Fitting a minibinder to a nuclear transport factor 2 family protein

The surface this binder covers is made mostly of beta strands, with neighbouring loops and the edge of a helix. It offers exposed aromatic and aliphatic side chains, a polar stretch of threonine and serine, and a charged segment near the C-terminus. It belongs to a nuclear transport factor 2 family protein from Actinokineospora.

Target sequence: MTEINTLIQRWATAEAAGDLPALQEITTPDFTAVGPVGFVLSRDQWLDRYRTGALRTDSITVDDLAVRDHGDTAVAIGRHTMTLAYQGNPTSGEFRVTHLLHRDGHRWRLAGQHLSQIRVPDRARAAQP

The starting design was a helical minibinder of 89 residues: SEELKRRARELAYRVLERLFDKLRKGEVDVKAMMEEARRLTRELKKYLRPSEIYDLLHDGLSSQIDTVSPEGKFDAFIFFAAAVQELRK

Every structure and outcome here came from computation, and none was measured in an assay. At each step, a script made one or more swaps in the parent, meaning the best design so far. Swaps always refer to binder residues.

Step 1 was M34G, in helix 2, where the methionine rested against target N89. Benchmarked against the parent, the variant ranked lower for predicted binding and was dropped. Glycine made no lasting contact with the target. Losing the side chain probably cost packing, and glycine may also have loosened the helix.

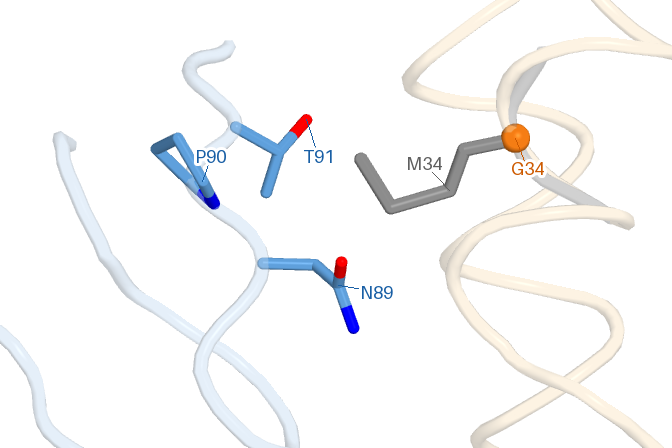
M34G beside target N89, P90 and T91, with the old side chain in gray, the new one in orange and target residues in blue. In every panel, a dashed line is a polar contact in that particular model; a bond that most other predictions lack is treated as absent in the text.

Step 2 combined M34Y with P70N and K73I in helix 4. The old residues touched target N89, Q45 and F39, respectively. Predicted affinity after these swaps was sharply reduced, so the parent stayed. All three kept their partners, and the tyrosine added packing and a backbone hydrogen bond at target P90. Elsewhere, though, the binder lost contacts with target N89, V120 and Q117, suggesting that a local gain came with a poorer overall fit.

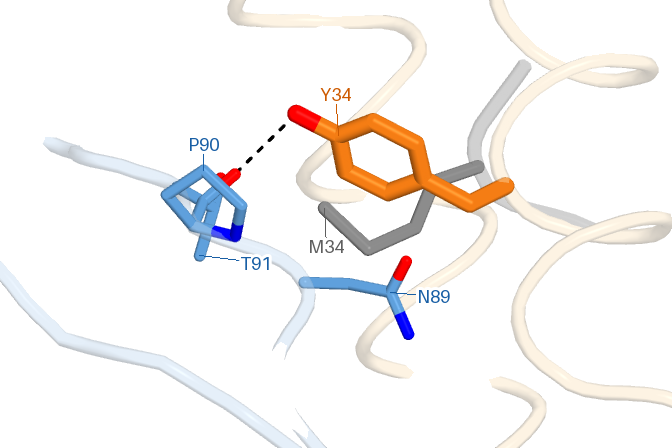
M34Y beside target N89, P90 and T91.

Step 3, F74S, replaced a helix 4 ring that lay against target R49, L55 and Y86. It was predicted to weaken binding and was not kept. Serine reached only Y86, probably because a small polar group cannot span a patch that wide.

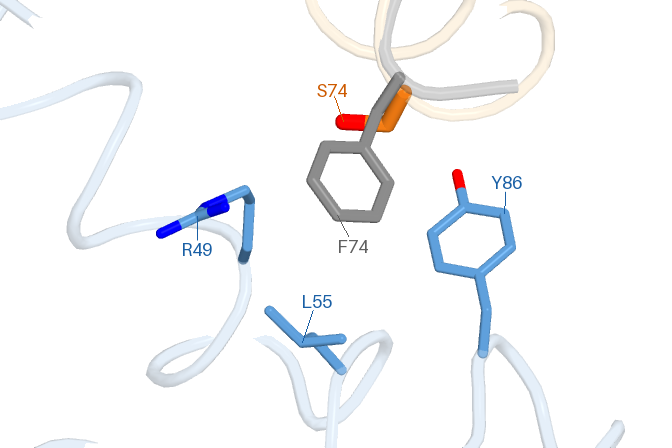
F74S with target R49, L55 and Y86.

Step 4 paired K73Y with Q85E, both in helix 4. The lysine leaned on target F39, and the glutamine hydrogen-bonded to target S92. With both swaps made, predicted binding went up, and this design became the parent. The tyrosine covered target L41 as well as F39, while the glutamate hydrogen-bonded to target T91 and S92, including the S92 backbone. A ring suits hydrophobic neighbours and a carboxylate suits hydroxyls, so either swap could have helped.

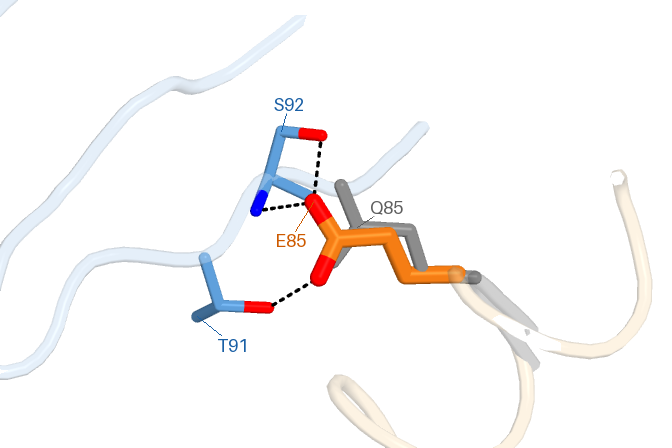
Q85E with target T91 and S92.

Step 5 tried Y54W and Y73L. Binder Y54, in helix 3, lay along target Q117 and R119 and hydrogen-bonded to the Q117 backbone, while binder Y73 covered target F39 and L41. The pair pushed predicted binding downward and was discarded. Tryptophan kept the packing without the hydrogen bond, and leucine fell short of L41. Extra bulk at one site or reduced coverage at the other may explain the drop.

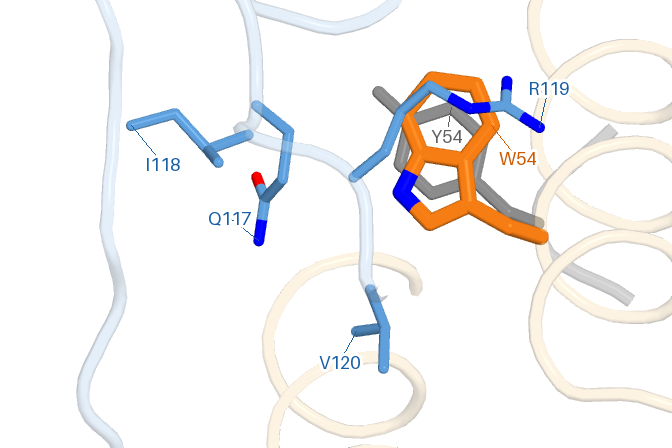
Y54W beside target Q117 through V120.

Step 6 brought Y54F together with D75E and A81M in helix 4. Binder Y54 still met target Q117 and R119, binder D75 hydrogen-bonded to target Y86, and the alanine only grazed target T91, S92 and Q117. The trio was predicted to enhance affinity and became the parent. Methionine settled against target L84, T91, S92 and F95, while the other two new residues packed against their old partners without hydrogen bonds. Filling the space beside the alanine is a plausible explanation, though A81M was never tested alone.

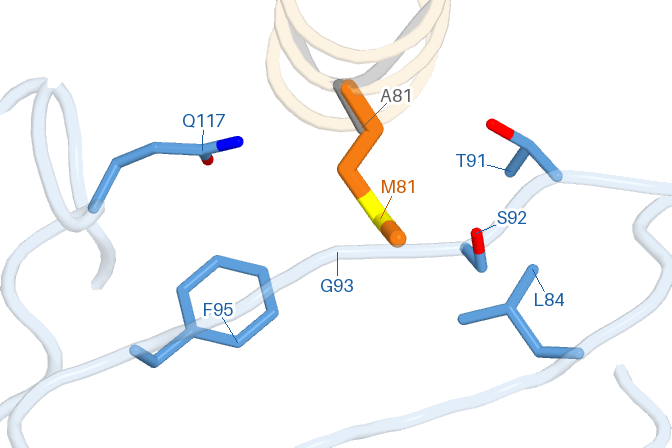
A81M among target L84, T91, S92 and F95.

Step 7, E75D, reverted the glutamate resting on target Y86. The variant ranked about level with the parent for predicted binding, so glutamate stayed. Aspartate restored the hydrogen bond to Y86, which apparently offered no more than the packing it replaced.

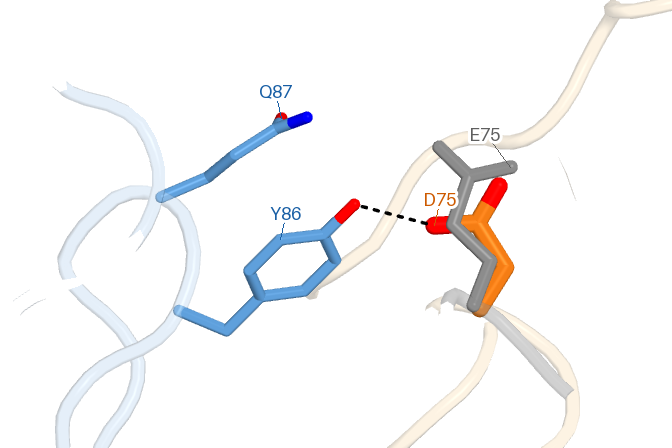
E75D with target Y86 and Q87.

Step 8 made V30N and K31Q in helix 2 and R88S in helix 4. The valine touched target Y86 and Q87, the lysine touched target N89, and the arginine lay on target V120 while hydrogen-bonding to the I118 backbone. Computed affinity was greatly reduced, and the parent was retained. Both amides kept the old partners, with asparagine adding a hydrogen bond to Q87, but serine scarcely reached V120. Lost reach at binder position 88 or added polarity at 30 could be responsible.

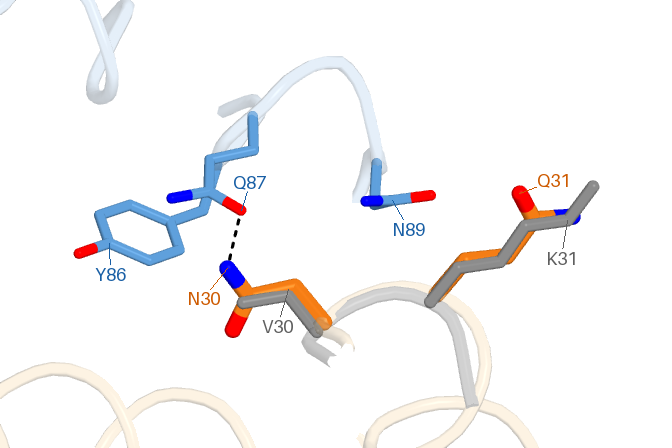
V30N and K31Q with target Y86, Q87 and N89.

Step 9 combined R49S, F54Q and E75M. The binder's R49, in a loop, formed a salt bridge with target D122, while the phenylalanine met target Q117 and R119 and the glutamate met target Y86. The set was predicted to leave binding about unchanged and was not adopted. The salt bridge vanished, glutamine lay on target R119 and V120 and hydrogen-bonded to the V120 backbone, and methionine stayed on Y86. These positions seem tolerant, although gains and losses may have cancelled.

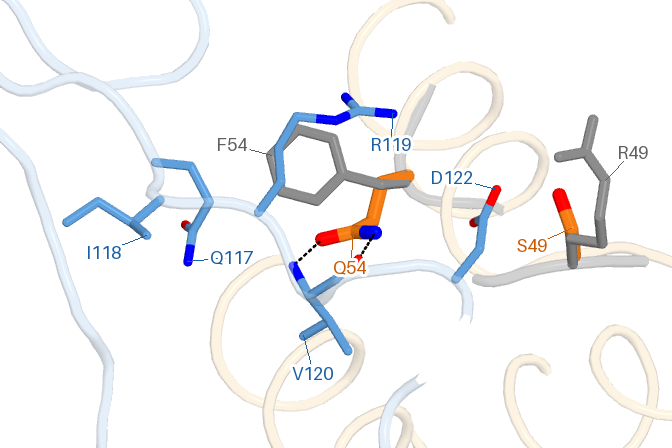
F54Q and R49S near target Q117, R119, V120 and D122.

Step 10 introduced D55M, Y73I and R88Q. The aspartate, in helix 3, made a salt bridge with target R119, the tyrosine covered target F39 and L41, and the arginine held target I118 and V120. With these swaps, modelled binding went down steeply, leaving the parent in place. Methionine found no stable partner, isoleucine kept only F39, and glutamine kept only V120. The broken charge pair is a reasonable suspect, but its effect cannot be separated from the other losses.

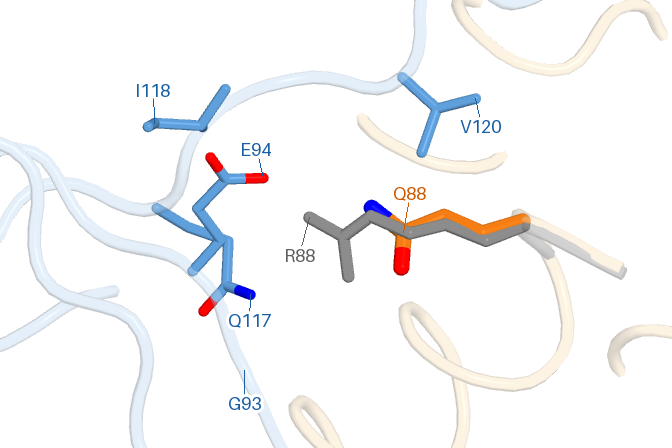
R88Q near target E94, I118 and V120.

Step 11 was R49L alone, at the binder arginine paired with target D122. Basically, it moved predicted binding nowhere, and the parent stayed. Leucine touched D122 without a salt bridge. As in step 9, that charge pair looked dispensable, perhaps because water competes for it at the edge of the interface.

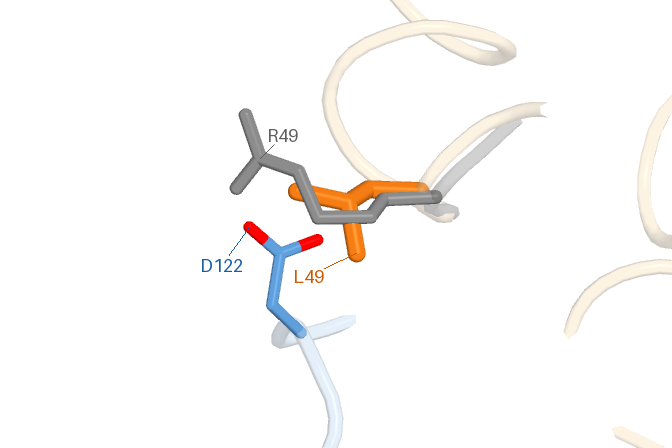
R49L beside target D122.

Step 12 made F77L and R88K in helix 4. The phenylalanine sat among target P36, F39 and F95, and the arginine engaged target I118 and V120. The pair was predicted to roughly preserve affinity and was not carried forward. Leucine kept P36 and F39 but lost F95. Lysine stayed on V120 and traded the I118 hydrogen bond for a salt bridge with target E94. Both swaps conserved the side chain's character, which probably limited their effect.

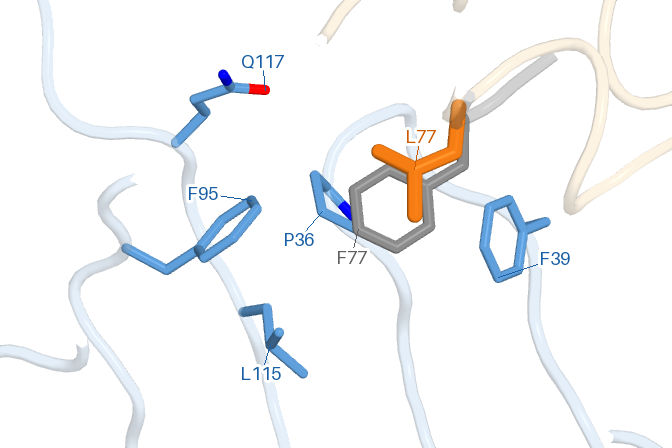
F77L with target P36, F39 and F95.

Step 13, L61K, changed a helix 3 leucine that pressed on target V37. Against the parent, the variant ranked far lower for predicted binding and was dropped. Lysine made no consistent contact, the binder shifted on the target, and other binder residues lost their hold on target P36, V37 and V120. This hydrophobic spot likely cannot compensate a charged group for the water it would have to shed.

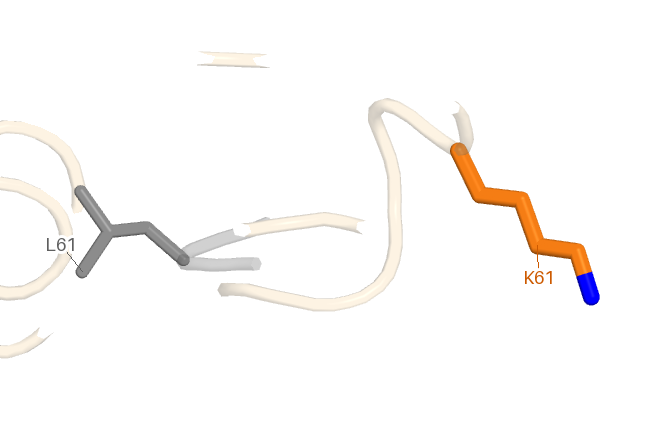
L61K, with the old binder laid onto the new pose.

Step 14 tried K31M, M34S and I78P. The lysine touched target N89, the methionine touched target N89 and T91, and the isoleucine, in helix 4, touched target Y86. Expected affinity was much reduced, so the parent remained. The new residues still met N89 or Y86, serine through a hydrogen bond, but binder F74 lost target L55 and binder E75 lost Y86. Proline may have distorted helix 4, and shortening binder residue 34 may have hurt as it did in step 1.

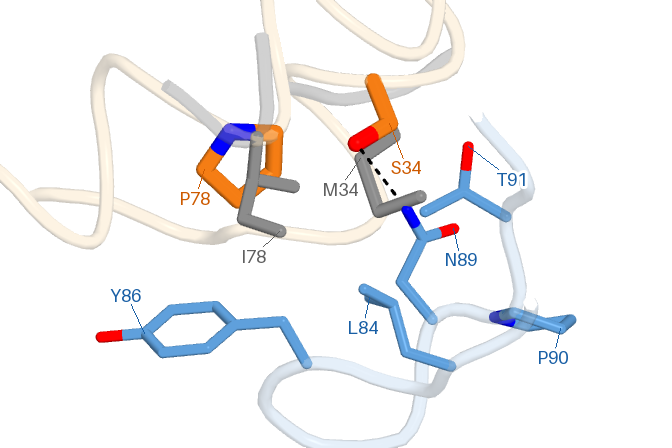
M34S and I78P near target Y86, N89 and T91.

Step 15 was Y73H, at the ring covering target F39 and L41. It was predicted to leave binding essentially unchanged, and tyrosine stayed. Histidine kept F39, gave up L41 and hydrogen-bonded to the backbone of target V40, apparently an even trade.

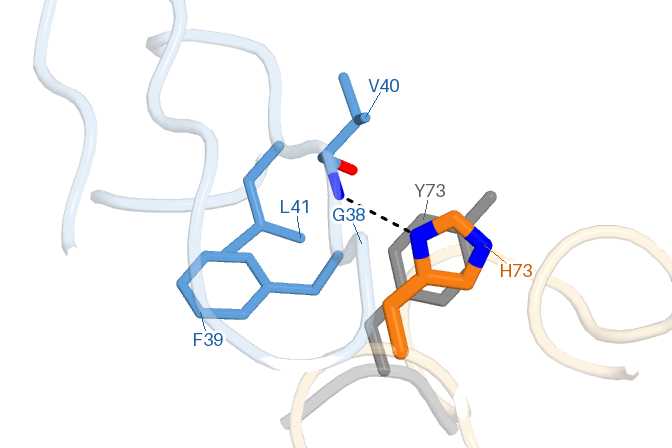
Y73H beside target G38, F39, V40 and L41.

Step 16 joined S51L and H58L in helix 3 with E85D. All three old residues made hydrogen bonds: serine to target R119 and D122, histidine to the target P36 backbone, and glutamate to target T91 and S92. With the three swaps in, predicted binding went down sharply, and the variant was set aside. The leucines merely rested on target R119 and V37, and the shorter aspartate hardly reached S92. Stripping polar contacts from several sites at once probably caused the fall.

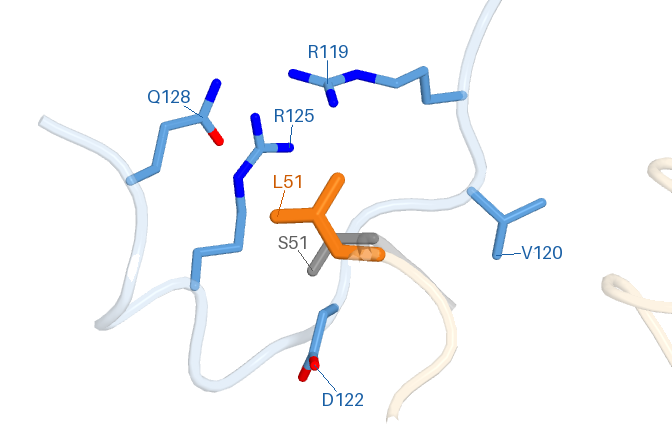
S51L near target R119, V120 and D122.

Step 17, K31F, replaced the lysine lying against target N89. It pushed predicted binding neither up nor down to any clear degree, so the parent stayed. Phenylalanine touched the same residue and nothing new, suggesting that a ring has little to gain there.

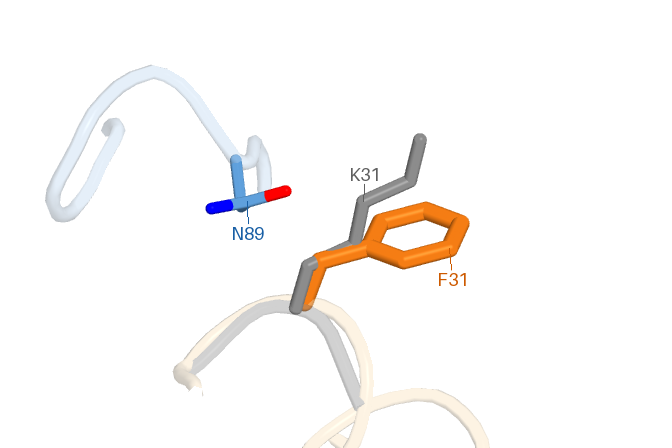
K31F beside target N89.

Step 18 was Y73Q, again at the tyrosine over target F39 and L41. It was predicted to enhance affinity, and the variant became the parent. Glutamine lay on F39 and hydrogen-bonded to the target V40 backbone, while binder H58 and I65 shifted their contacts toward target V37 and G38. A flexible amide may fit this strand especially well. However, histidine bonded to the same backbone without a gain, so the contacts do not fully explain the result.

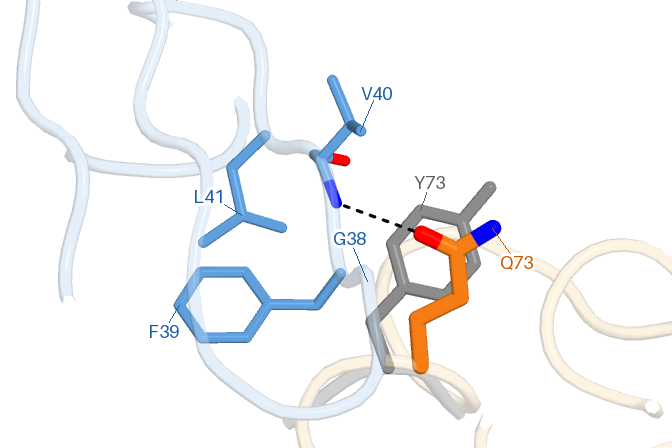
Y73Q beside target G38, F39, V40 and L41.

Step 19 paired K31R with Q73D. The lysine touched target N89, and the glutamine engaged target F39 and the V40 backbone. The variant ranked below the parent for predicted binding and was not kept. Arginine stayed on N89, while aspartate kept F39 but lost the hydrogen bond. Since binder position 31 had tolerated phenylalanine, the short, charged aspartate is the likelier cause, though it was not tested alone.

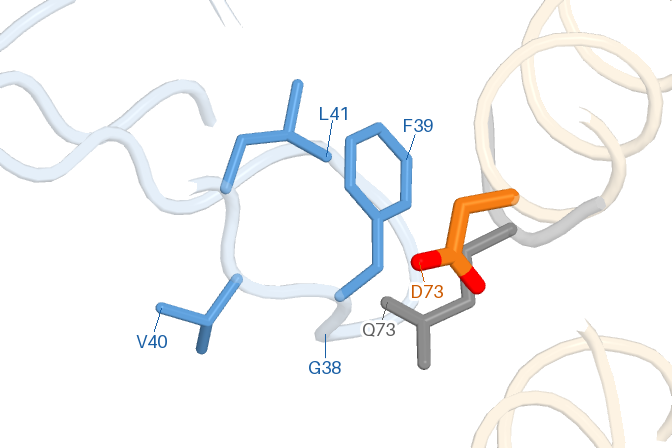
Q73D beside target G38, F39, V40 and L41.

The best design was the one from step 18. It carried Y54F, K73Q, D75E, A81M and Q85E relative to the start, ranked far above it for predicted binding, and had a confidently modelled interface.

Final sequence: SEELKRRARELAYRVLERLFDKLRKGEVDVKAMMEEARRLTRELKKYLRPSEIFDLLHDGLSSQIDTVSPEGQFEAFIFFMAAVEELRK

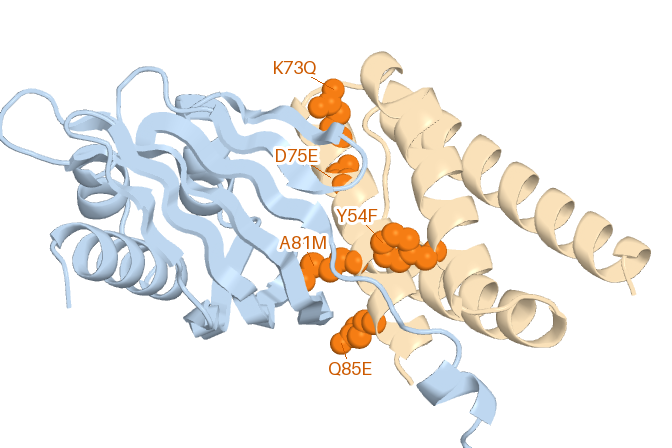
The final complex, with the target in pale blue, the binder in pale orange and side chains that differ from the start as orange spheres.

Against this target, the predictions favor a hydrophobic centre built from binder helices 3 and 4. The clearest evidence supports leucine at binder position 61 against target V37 and a large ring at 74 beside target Y86, backed by methionine at 34 in helix 2 against target N89. Binder position 77 appears to accept phenylalanine or leucine over target P36 and F39, and methionine at 81, reaching target L84 and F95, was part of an improving set.

Around that centre, the predictions favor polar side chains long enough to meet their partners: glutamine at binder position 73 for the target V40 backbone and, on evidence from grouped swaps, glutamate at 85 for target T91 and S92 and a long positive residue at 88. Binder S51, D55 and H58 also seem worth keeping, whereas binder positions 31, 49 and 75 leave room for change. The things to avoid are a charge against target V37, tiny side chains at binder positions 34 and 74 and, less certainly, proline in the middle of helix 4 or the loss of several polar contacts at once.